Editing a minibinder against ribosomal protein L19

The target is 50S ribosomal protein L19 from Candidatus Roizmanbacteria.

Target sequence: MANHIIVKDVDCKIGDTIKISYSFKEGDKFKKQIFQGILLAIKGEGNNRMITVRKLSHDNLGIERIFPVISPFIESVTVVKHGVVRRSKLYFIRKLSESELRDRLT

Starting binder sequence: HIANLVRRLRRRARRLLRKQYRESRAEMKKDGASKSVIKKYKKFYKSFEKYFLEDLITPENIKGLSKKEIKDQIREGVLIIKQLREYFASQQ

Predicted complex (target, then binder):
């Protein structure tokens, strides 16, 4: 029943556009990246909770990333826009993608 | 075409993710991680692998990506497994 989740003390709702700043250490250097997109899904339980974020791209709406909620490498999360796409529409869009694949194979 | 590509990419991704998981698990054991911690890391890994292969490596998500973008996406998944080893190792 969860349609929202707290990530780094920010309450994120499915359908929100969120901006995730995350880092990792490689050797002696910190590297930072920003991933901005629509929060499509919340999966898992407890320490295994994960969010799926789909990149907002003019030419590439298919890039999705999974972020474990507990990751210490997420530095910050910002909600850029609320309610860009309703939850039921996001779920429906994913079903159509599976259906499109089946149609193409038959 | 796309279905065959997805199957090949899922197989490659699974191999790379599993290799990193096994390396990380071995490092945790060498460093004295408890059986409880190892079990929690395994549970995380199994959930992550499933969602990565089923939700990310799909015809729709792959269709618009270059080879480099797909490789980078898999590399990011491998890095998440590697990085989260430290988090789970720090748990009691």
């Amino acid at each position: 029943m969860a349609n929202h989740i707290i990530v780094k003390d920010v309450d994120c709702k499915i359908g929100d556009t969120i901006k995730i700043s995350y880092s990792f250490k490689e050797g002696d250097k910190f590297k930072k990246q920003i991933f901005q997109g629509i929060l499509l899904a919340i999966k898992g339980e407890g320490n295994n909770r994960m969010i799926t974020v789909r990149k907002l791209s003019h030419d590439n709406l298919g890039i999705e990333r999974i972020f474990p909620v507990i990751s210490p490498f997420i530095e910050s999360v910002t909600v850029v826009k609320h309610g860009v796409v309703r939850r039921s529409k996001l779920y429906f869009i994913r079903k159509l993608s599976e259906s499109e694949l089946r149609d193409r194979l038959t | 075409h796309i279905a065959n590509l997805v199957r090949r990419l899922r197989r490659r991704a699974r191999r790379l993710l599993r290799k990193q998981y096994r390396e990380s698990r071995a490092e945790m054991k060498k460093d004295g991680a408890s059986k409880s911690v190892i079990k929690k890391y395994k549970k995380f890994y199994k959930s992550f692998e499933k969602y990565f292969l089923e939700d990310l490596i799909t015809p729709e998500n792959i269709k618009g990506l270059s080879k480099k973008e797909i490789k980078d996406q898999i590399r990011e998944g491998v890095l998440i497994i590697k990085q989260l080893r430290e988090y789970f190792a720090s748990q009691q």

All structures and binding effects described here are predicted by computation, and none has been measured.

Variant 1. Is the binder with Leu56 to Phe and Tyr87 to Leu predicted to bind more strongly than the starting design, the first incumbent? Prediction: no, it appears to bind more weakly. Leu56, on helix 2, rests against the target's Glu64, Arg65 and Ile66, whereas Phe only grazes Glu64. On helix 3, Leu87 keeps tyrosine's contact with target Ile70 but loses Pro72. The binder repositions, gaining some contacts but losing hydrogen bonds from its Asn61 to target Arg54 and from its Gln73 to the target's Glu64 backbone. Either edit could be responsible.

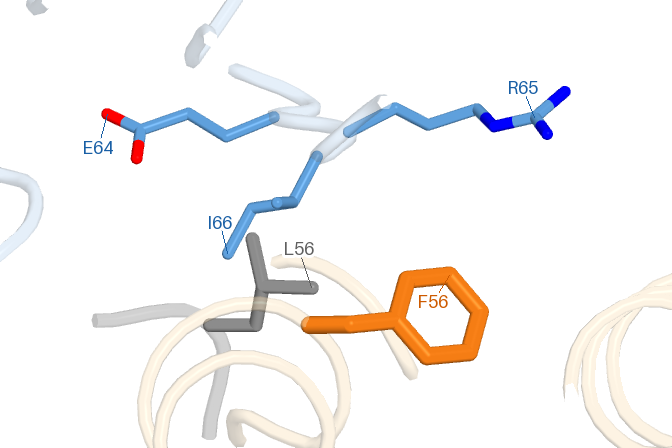
Leu56 to Phe beside target Glu64, Arg65 and Ile66, with the old side chain gray, the new one orange and target residues blue. Throughout, dashed lines are the polar contacts of just the one model drawn; only those that persist from model to model count as bonds in the text.

Variant 2. Do Phe44 to Ile and Tyr51 to Glu weaken or strengthen the modelled association? Prediction: they weaken it greatly. In the incumbent's helix 2, Phe44 covers target Met50 and Pro68, and Tyr51 lies against target Lys43. The variant cannot be placed reliably on the target. Removing both aromatic rings may cost too much nonpolar contact, though neither edit is isolated.

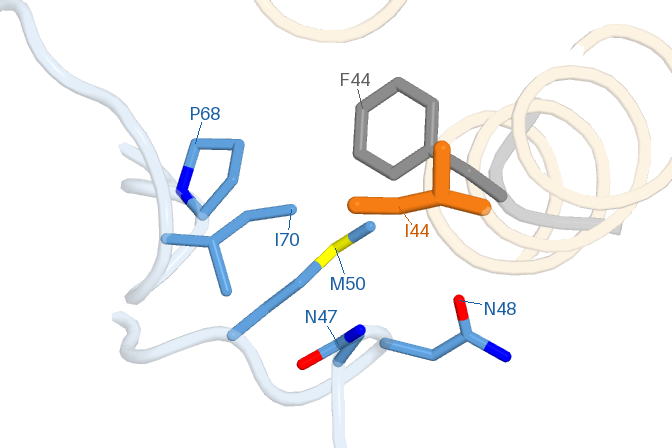
Phe44 to Ile near target Met50, Pro68 and Ile70.

Variant 3. True or false: relative to the incumbent, Glu54 to Asn with Leu84 to Met would favor predicted binding. Prediction: true. Position 54, on helix 2, has no lasting target contact in either form. On helix 3, Met84 retains leucine's contacts with target Ile70 and Ser71 and adds Pro68, although binder Phe88 leaves Ile70. Methionine's longer, flexible chain plausibly fits this patch better, but removing the charge at 54 could also contribute. This variant becomes the incumbent.

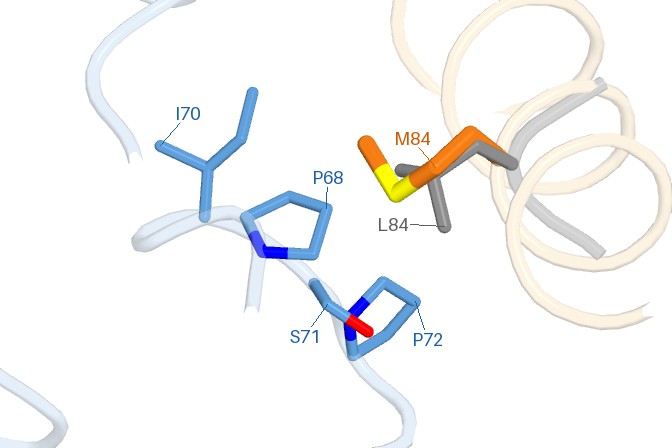
Leu84 to Met beside target Pro68, Ile70 and Ser71.

Variant 4. Are Leu56 to Ser and Glu86 to Gln expected to give stronger binding? Prediction: no, binding appears weaker. Serine only brushes target Glu64 and Ile66, where leucine sits snugly, and binder Gln73 again loses its hydrogen bond to the Glu64 backbone. Position 86, on helix 3, skims target Phe73 either way, so the small, polar serine is the likelier cause.

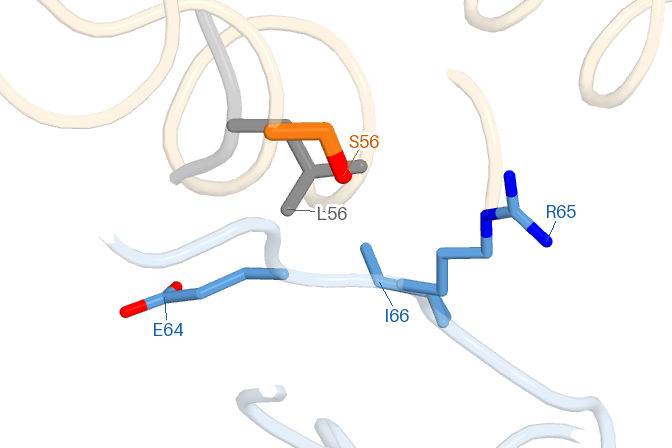
Leu56 to Ser near target Glu64, Arg65 and Ile66.

Variant 5. Does Met84 to Tyr weaken or strengthen the computed association? Prediction: it weakens it greatly. Methionine nestles against target Pro68, Ile70 and Ser71, while the tyrosine variant yields no trustworthy arrangement of the complex. A broad, rigid ring probably suits this spot less well than a pliable aliphatic chain.

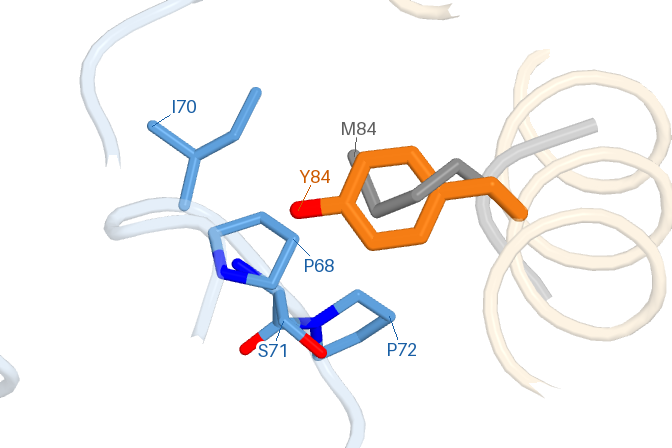
Met84 to Tyr near target Pro68, Ile70 and Ser71.

Variant 6. True or false: Ile80 to Tyr would favor modelled binding. Prediction: false; it would strongly disfavor it. Ile80 sits one turn from Met84 on helix 3 and presses against target Pro68. With tyrosine there, the binder's placement becomes uncertain, which suggests too little room for a large ring.

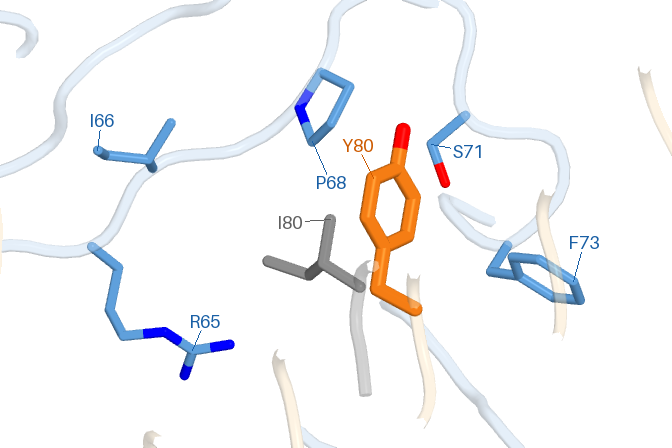
Ile80 to Tyr near target Ile66, Pro68 and Phe73.

Variant 7. Is the variant with Lys43 to His and Tyr51 to His predicted to bind more strongly? Prediction: no, it appears comparable. Binder position 43, on helix 2, only grazes target Asn48 before and after. His51 loses tyrosine's contact with target Met50 but stays against the target's own Lys43, so a smaller ring seems adequate. The incumbent stays.

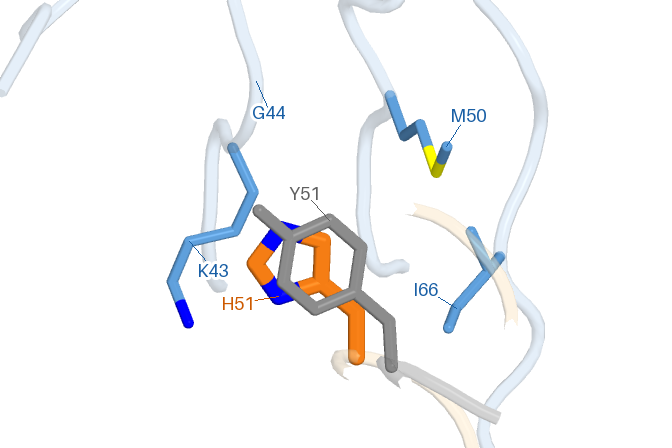
Tyr51 to His near target Lys43, Gly44 and Met50.

Variant 8. Does Glu76 to Arg weaken or strengthen the predicted association? Prediction: it strengthens it. Glu76, on helix 3, forms a salt bridge with target Arg65. Arginine gives that up and brings a positive charge near Arg65, yet still lies against it and reaches target Tyr22 and Gln33 with hydrogen bonds. Binder Tyr51 also gains contact with target Gly44. The new interactions apparently outweigh the less favorable charge pairing, and this variant becomes the incumbent.

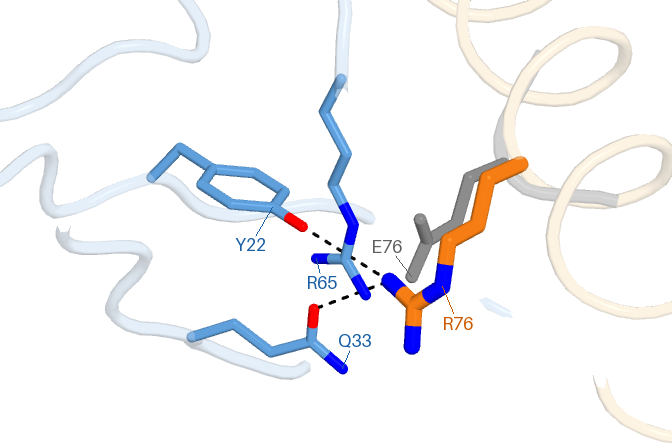
Glu76 to Arg among target Tyr22, Gln33 and Arg65.

Variant 9. True or false: Asn61 to Leu with Gln83 to Glu would favor computed binding. Prediction: false; binding would be about unchanged. In a binder loop, Leu61 still touches target Glu64 but cannot make asparagine's hydrogen bond to Arg54. On helix 3, Gln83 contacts target Phe24 and Phe73 and hydrogen-bonds to the Ser23 backbone. Glu83 keeps Phe73 and trades the others for contact and a hydrogen bond with Tyr22. The edits may offset each other, or both may be neutral. Neither is kept.

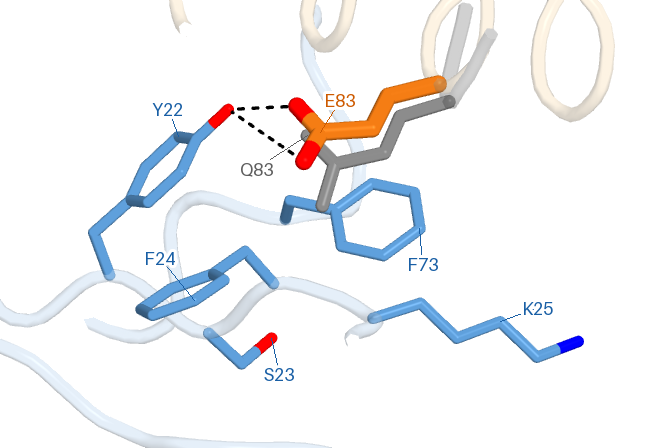
Gln83 to Glu near target Tyr22, Ser23, Phe24 and Phe73.

Variant 10. Are Lys63 to Gly and Leu79 to Ala expected to strengthen binding? Prediction: no, it appears comparable. Binder loop position 63 makes no persistent target contact as either residue. On helix 3, alanine still touches target Phe24, so leucine's extra bulk seems to add little. The incumbent stays.

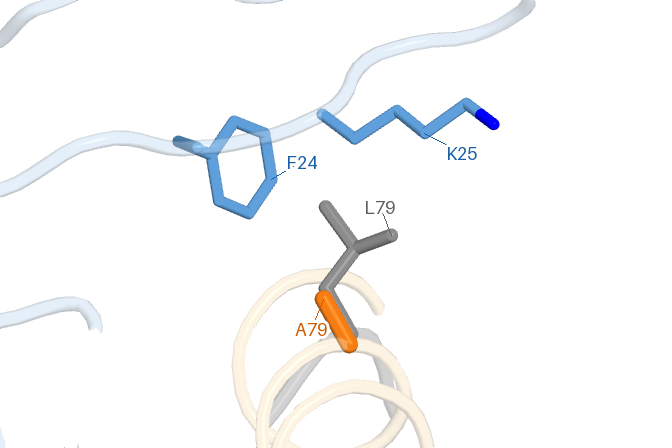
Leu79 to Ala beside target Phe24 and Lys25.

Variant 11. Does Lys63 to Gln weaken or strengthen the modelled association? Prediction: it does neither. Glutamine reaches target Leu101, whereas lysine has no regular partner. A polar side chain meeting a leucine from a loop probably gains little, and the edit is not kept.

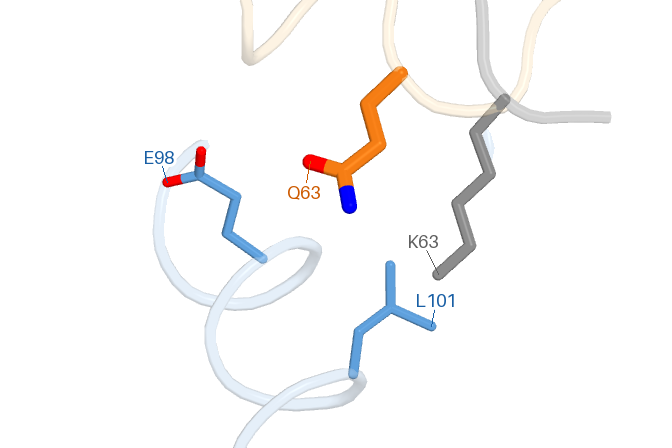
Lys63 to Gln near target Glu98 and Leu101.

Variant 12. True or false: Gln83 to Ile would favor predicted binding. Prediction: false; it would disfavor it. Isoleucine keeps target Phe73 but loses Phe24 and the hydrogen bond to the Ser23 backbone, while binder Tyr51 parts from target Gly44. Despite the nearby aromatic rings, this position seems to prefer a longer side chain with a polar tip to a branched hydrocarbon.

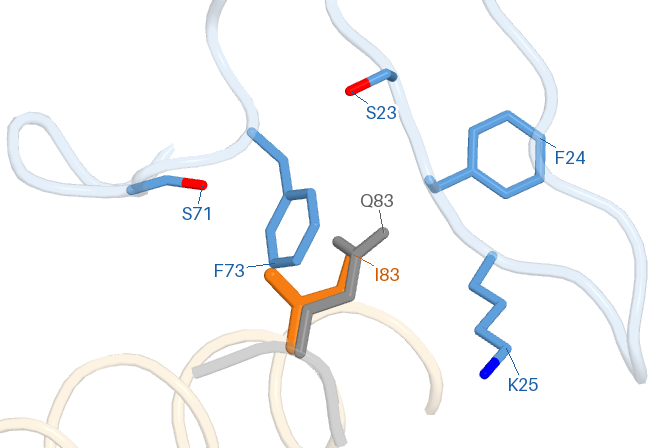
Gln83 to Ile near target Ser23, Phe24 and Phe73.

Variant 13. Is the Tyr51 to Met variant predicted to bind more strongly? Prediction: no, it appears comparable. Tyrosine lies against target Lys43 and Gly44 and hydrogen-bonds to the Gly44 backbone. Methionine keeps Lys43 and exchanges Gly44 for Met50 and Ile66. Nonpolar contact plausibly compensates for the lost bond, and the incumbent stays.

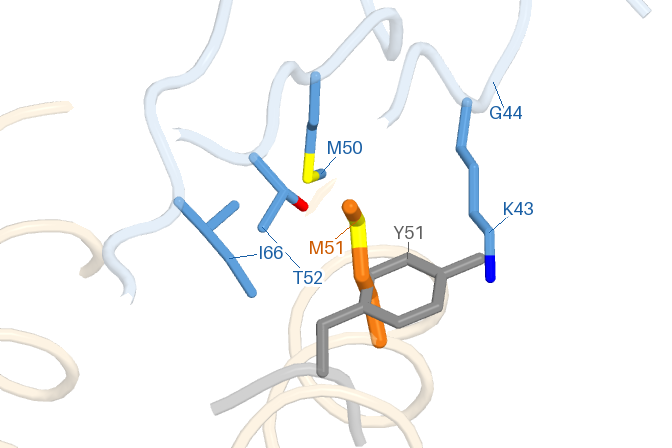
Tyr51 to Met among target Lys43, Gly44, Met50 and Ile66.

Variant 14. Does Met84 to Tyr, now in a binder carrying Arg76, weaken or strengthen the computed association? Prediction: it weakens it greatly. This time tyrosine has a defined position, retaining target Pro68, Ile70 and Ser71 and adding a hydrogen bond to the Ser71 backbone. These contacts do not explain the result, though a poorly fitting ring would be consistent with variant 5.

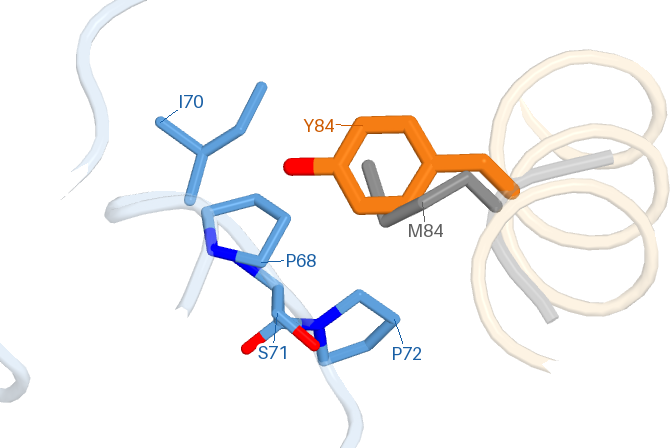
Met84 to Tyr beside target Pro68, Ile70, Ser71 and Pro72.

Variant 15. True or false: Lys63 to Arg would favor modelled binding. Prediction: false; binding would be essentially unaffected. Lysine has no settled partner, and arginine brings its positive charge near target Arg104 without evident cost. As with glycine and glutamine, this loop position seems to matter little. The incumbent stays.

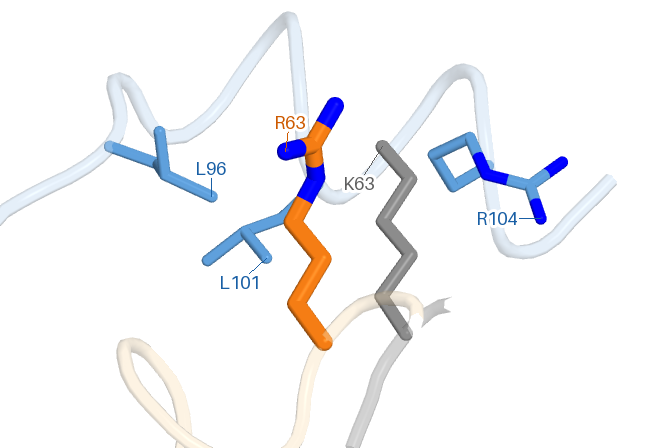
Lys63 to Arg near target Leu101 and Arg104.

Variant 16. Are Ile80 to Thr and Gln83 to Glu expected to give stronger binding? Prediction: yes, binding appears stronger. Threonine, branched like isoleucine but smaller, stays against target Pro68. Glu83 keeps target Phe73 while giving up Phe24 and the Ser23 backbone bond. Binder Gln73 gains target Ile63, but binder Arg76 loses its bond to Gln33 and binder Leu79 leaves Phe24. The contacts offer no clear explanation, although a smaller residue at 80 might let helix 3 settle more closely. Both edits pass into the new incumbent.

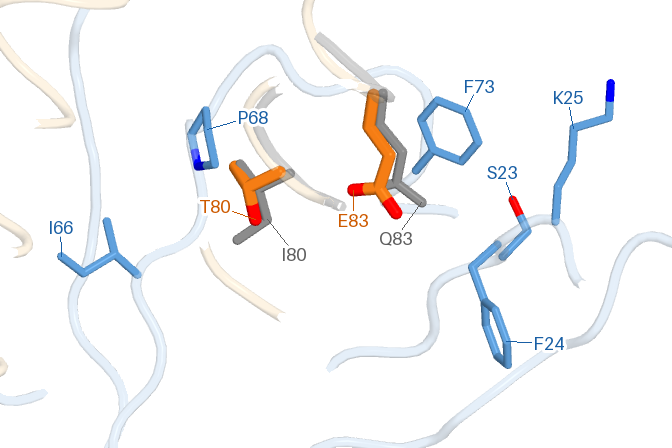
Ile80 to Thr and Gln83 to Glu near target Phe24, Pro68 and Phe73.

Variant 17. Do Lys43 to Leu and Tyr87 to Asp weaken or strengthen the predicted association? Prediction: they weaken it. Binder position 43 remains at the fringe of target Asn48. Tyr87 spans target Ile70 and Pro72, but aspartate reaches only Pro72. A short, charged side chain on this nonpolar patch is the more probable cause, though it is not tested alone.

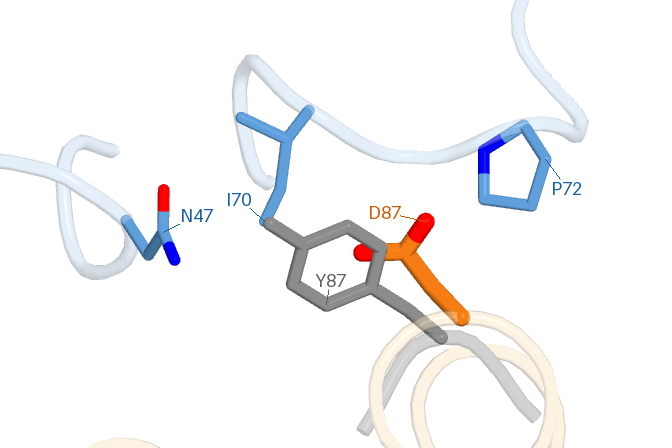
Tyr87 to Asp near target Asn47, Ile70 and Pro72.

Variant 18. True or false: Glu60 to Asp with Glu83 to Gln would favor computed binding. Prediction: false; it would disfavor it. In the binder's loop, Glu60 has no lasting partner and Asp60 just brushes target Lys95. Gln83 keeps target Phe73, adds Tyr22 and Phe24, and hydrogen-bonds to Tyr22 and the Ser23 backbone. Binder Arg76 regains target Gln33, while binder Gln73 loses Ile63. The richer contacts leave the decline unexplained, and either edit could account for it.

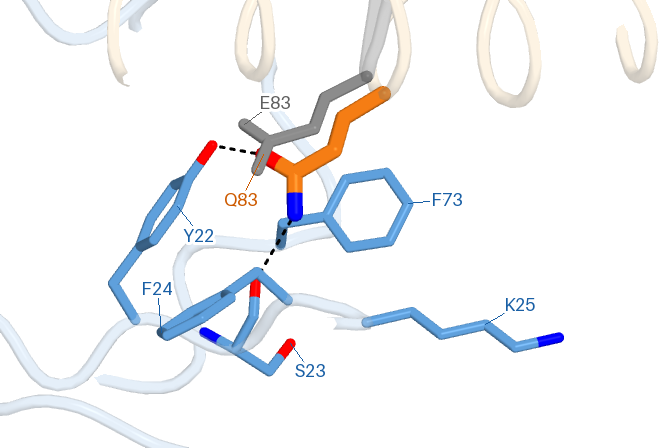
Glu83 to Gln near target Tyr22, Ser23, Phe24 and Phe73.

The best design is variant 16, which carries Glu54 to Asn, Glu76 to Arg, Ile80 to Thr, Gln83 to Glu and Leu84 to Met. It is predicted to bind far better than the starting design, with a confidently modelled interface.

Final binder sequence: HIANLVRRLRRRARRLLRKQYRESRAEMKKDGASKSVIKKYKKFYKSFEKYFLNDLITPENIKGLSKKEIKDQIRRGVLTIKEMREYFASQQ

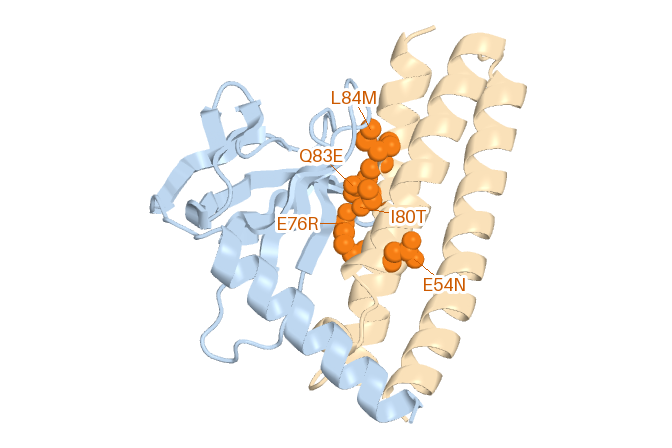
The final complex, with the target pale blue, the binder pale orange and side chains that differ from the start shown as orange spheres.

The predictions favor a binder that covers the target's nonpolar Met50, Ile66, Pro68, Ile70 and Pro72. On binder helix 2, phenylalanines at 44, 48 and 52 and leucine at 56 do this work. On helix 3, the favored combination is a compact residue at 80, flexible methionine at 84 and tyrosine at 87, with glutamate at 83 against target Phe73. Arg76, bonded to target Tyr22, is the only improvement shown by a single edit. The best design also retains the salt bridge from binder Asp55 to target Lys43 and hydrogen bonds from binder Asn61 and Gln73 to the target's Arg54 and Glu64. Binder positions 51, 63 and 79 tolerate some change.

The predictions argue against tyrosine at 80 or 84 and isoleucine at 83. Less certainly, because the edits come in pairs, they disfavor phenylalanine or serine at 56, leucine or aspartate at 87, and isoleucine at 44 together with glutamate at 51.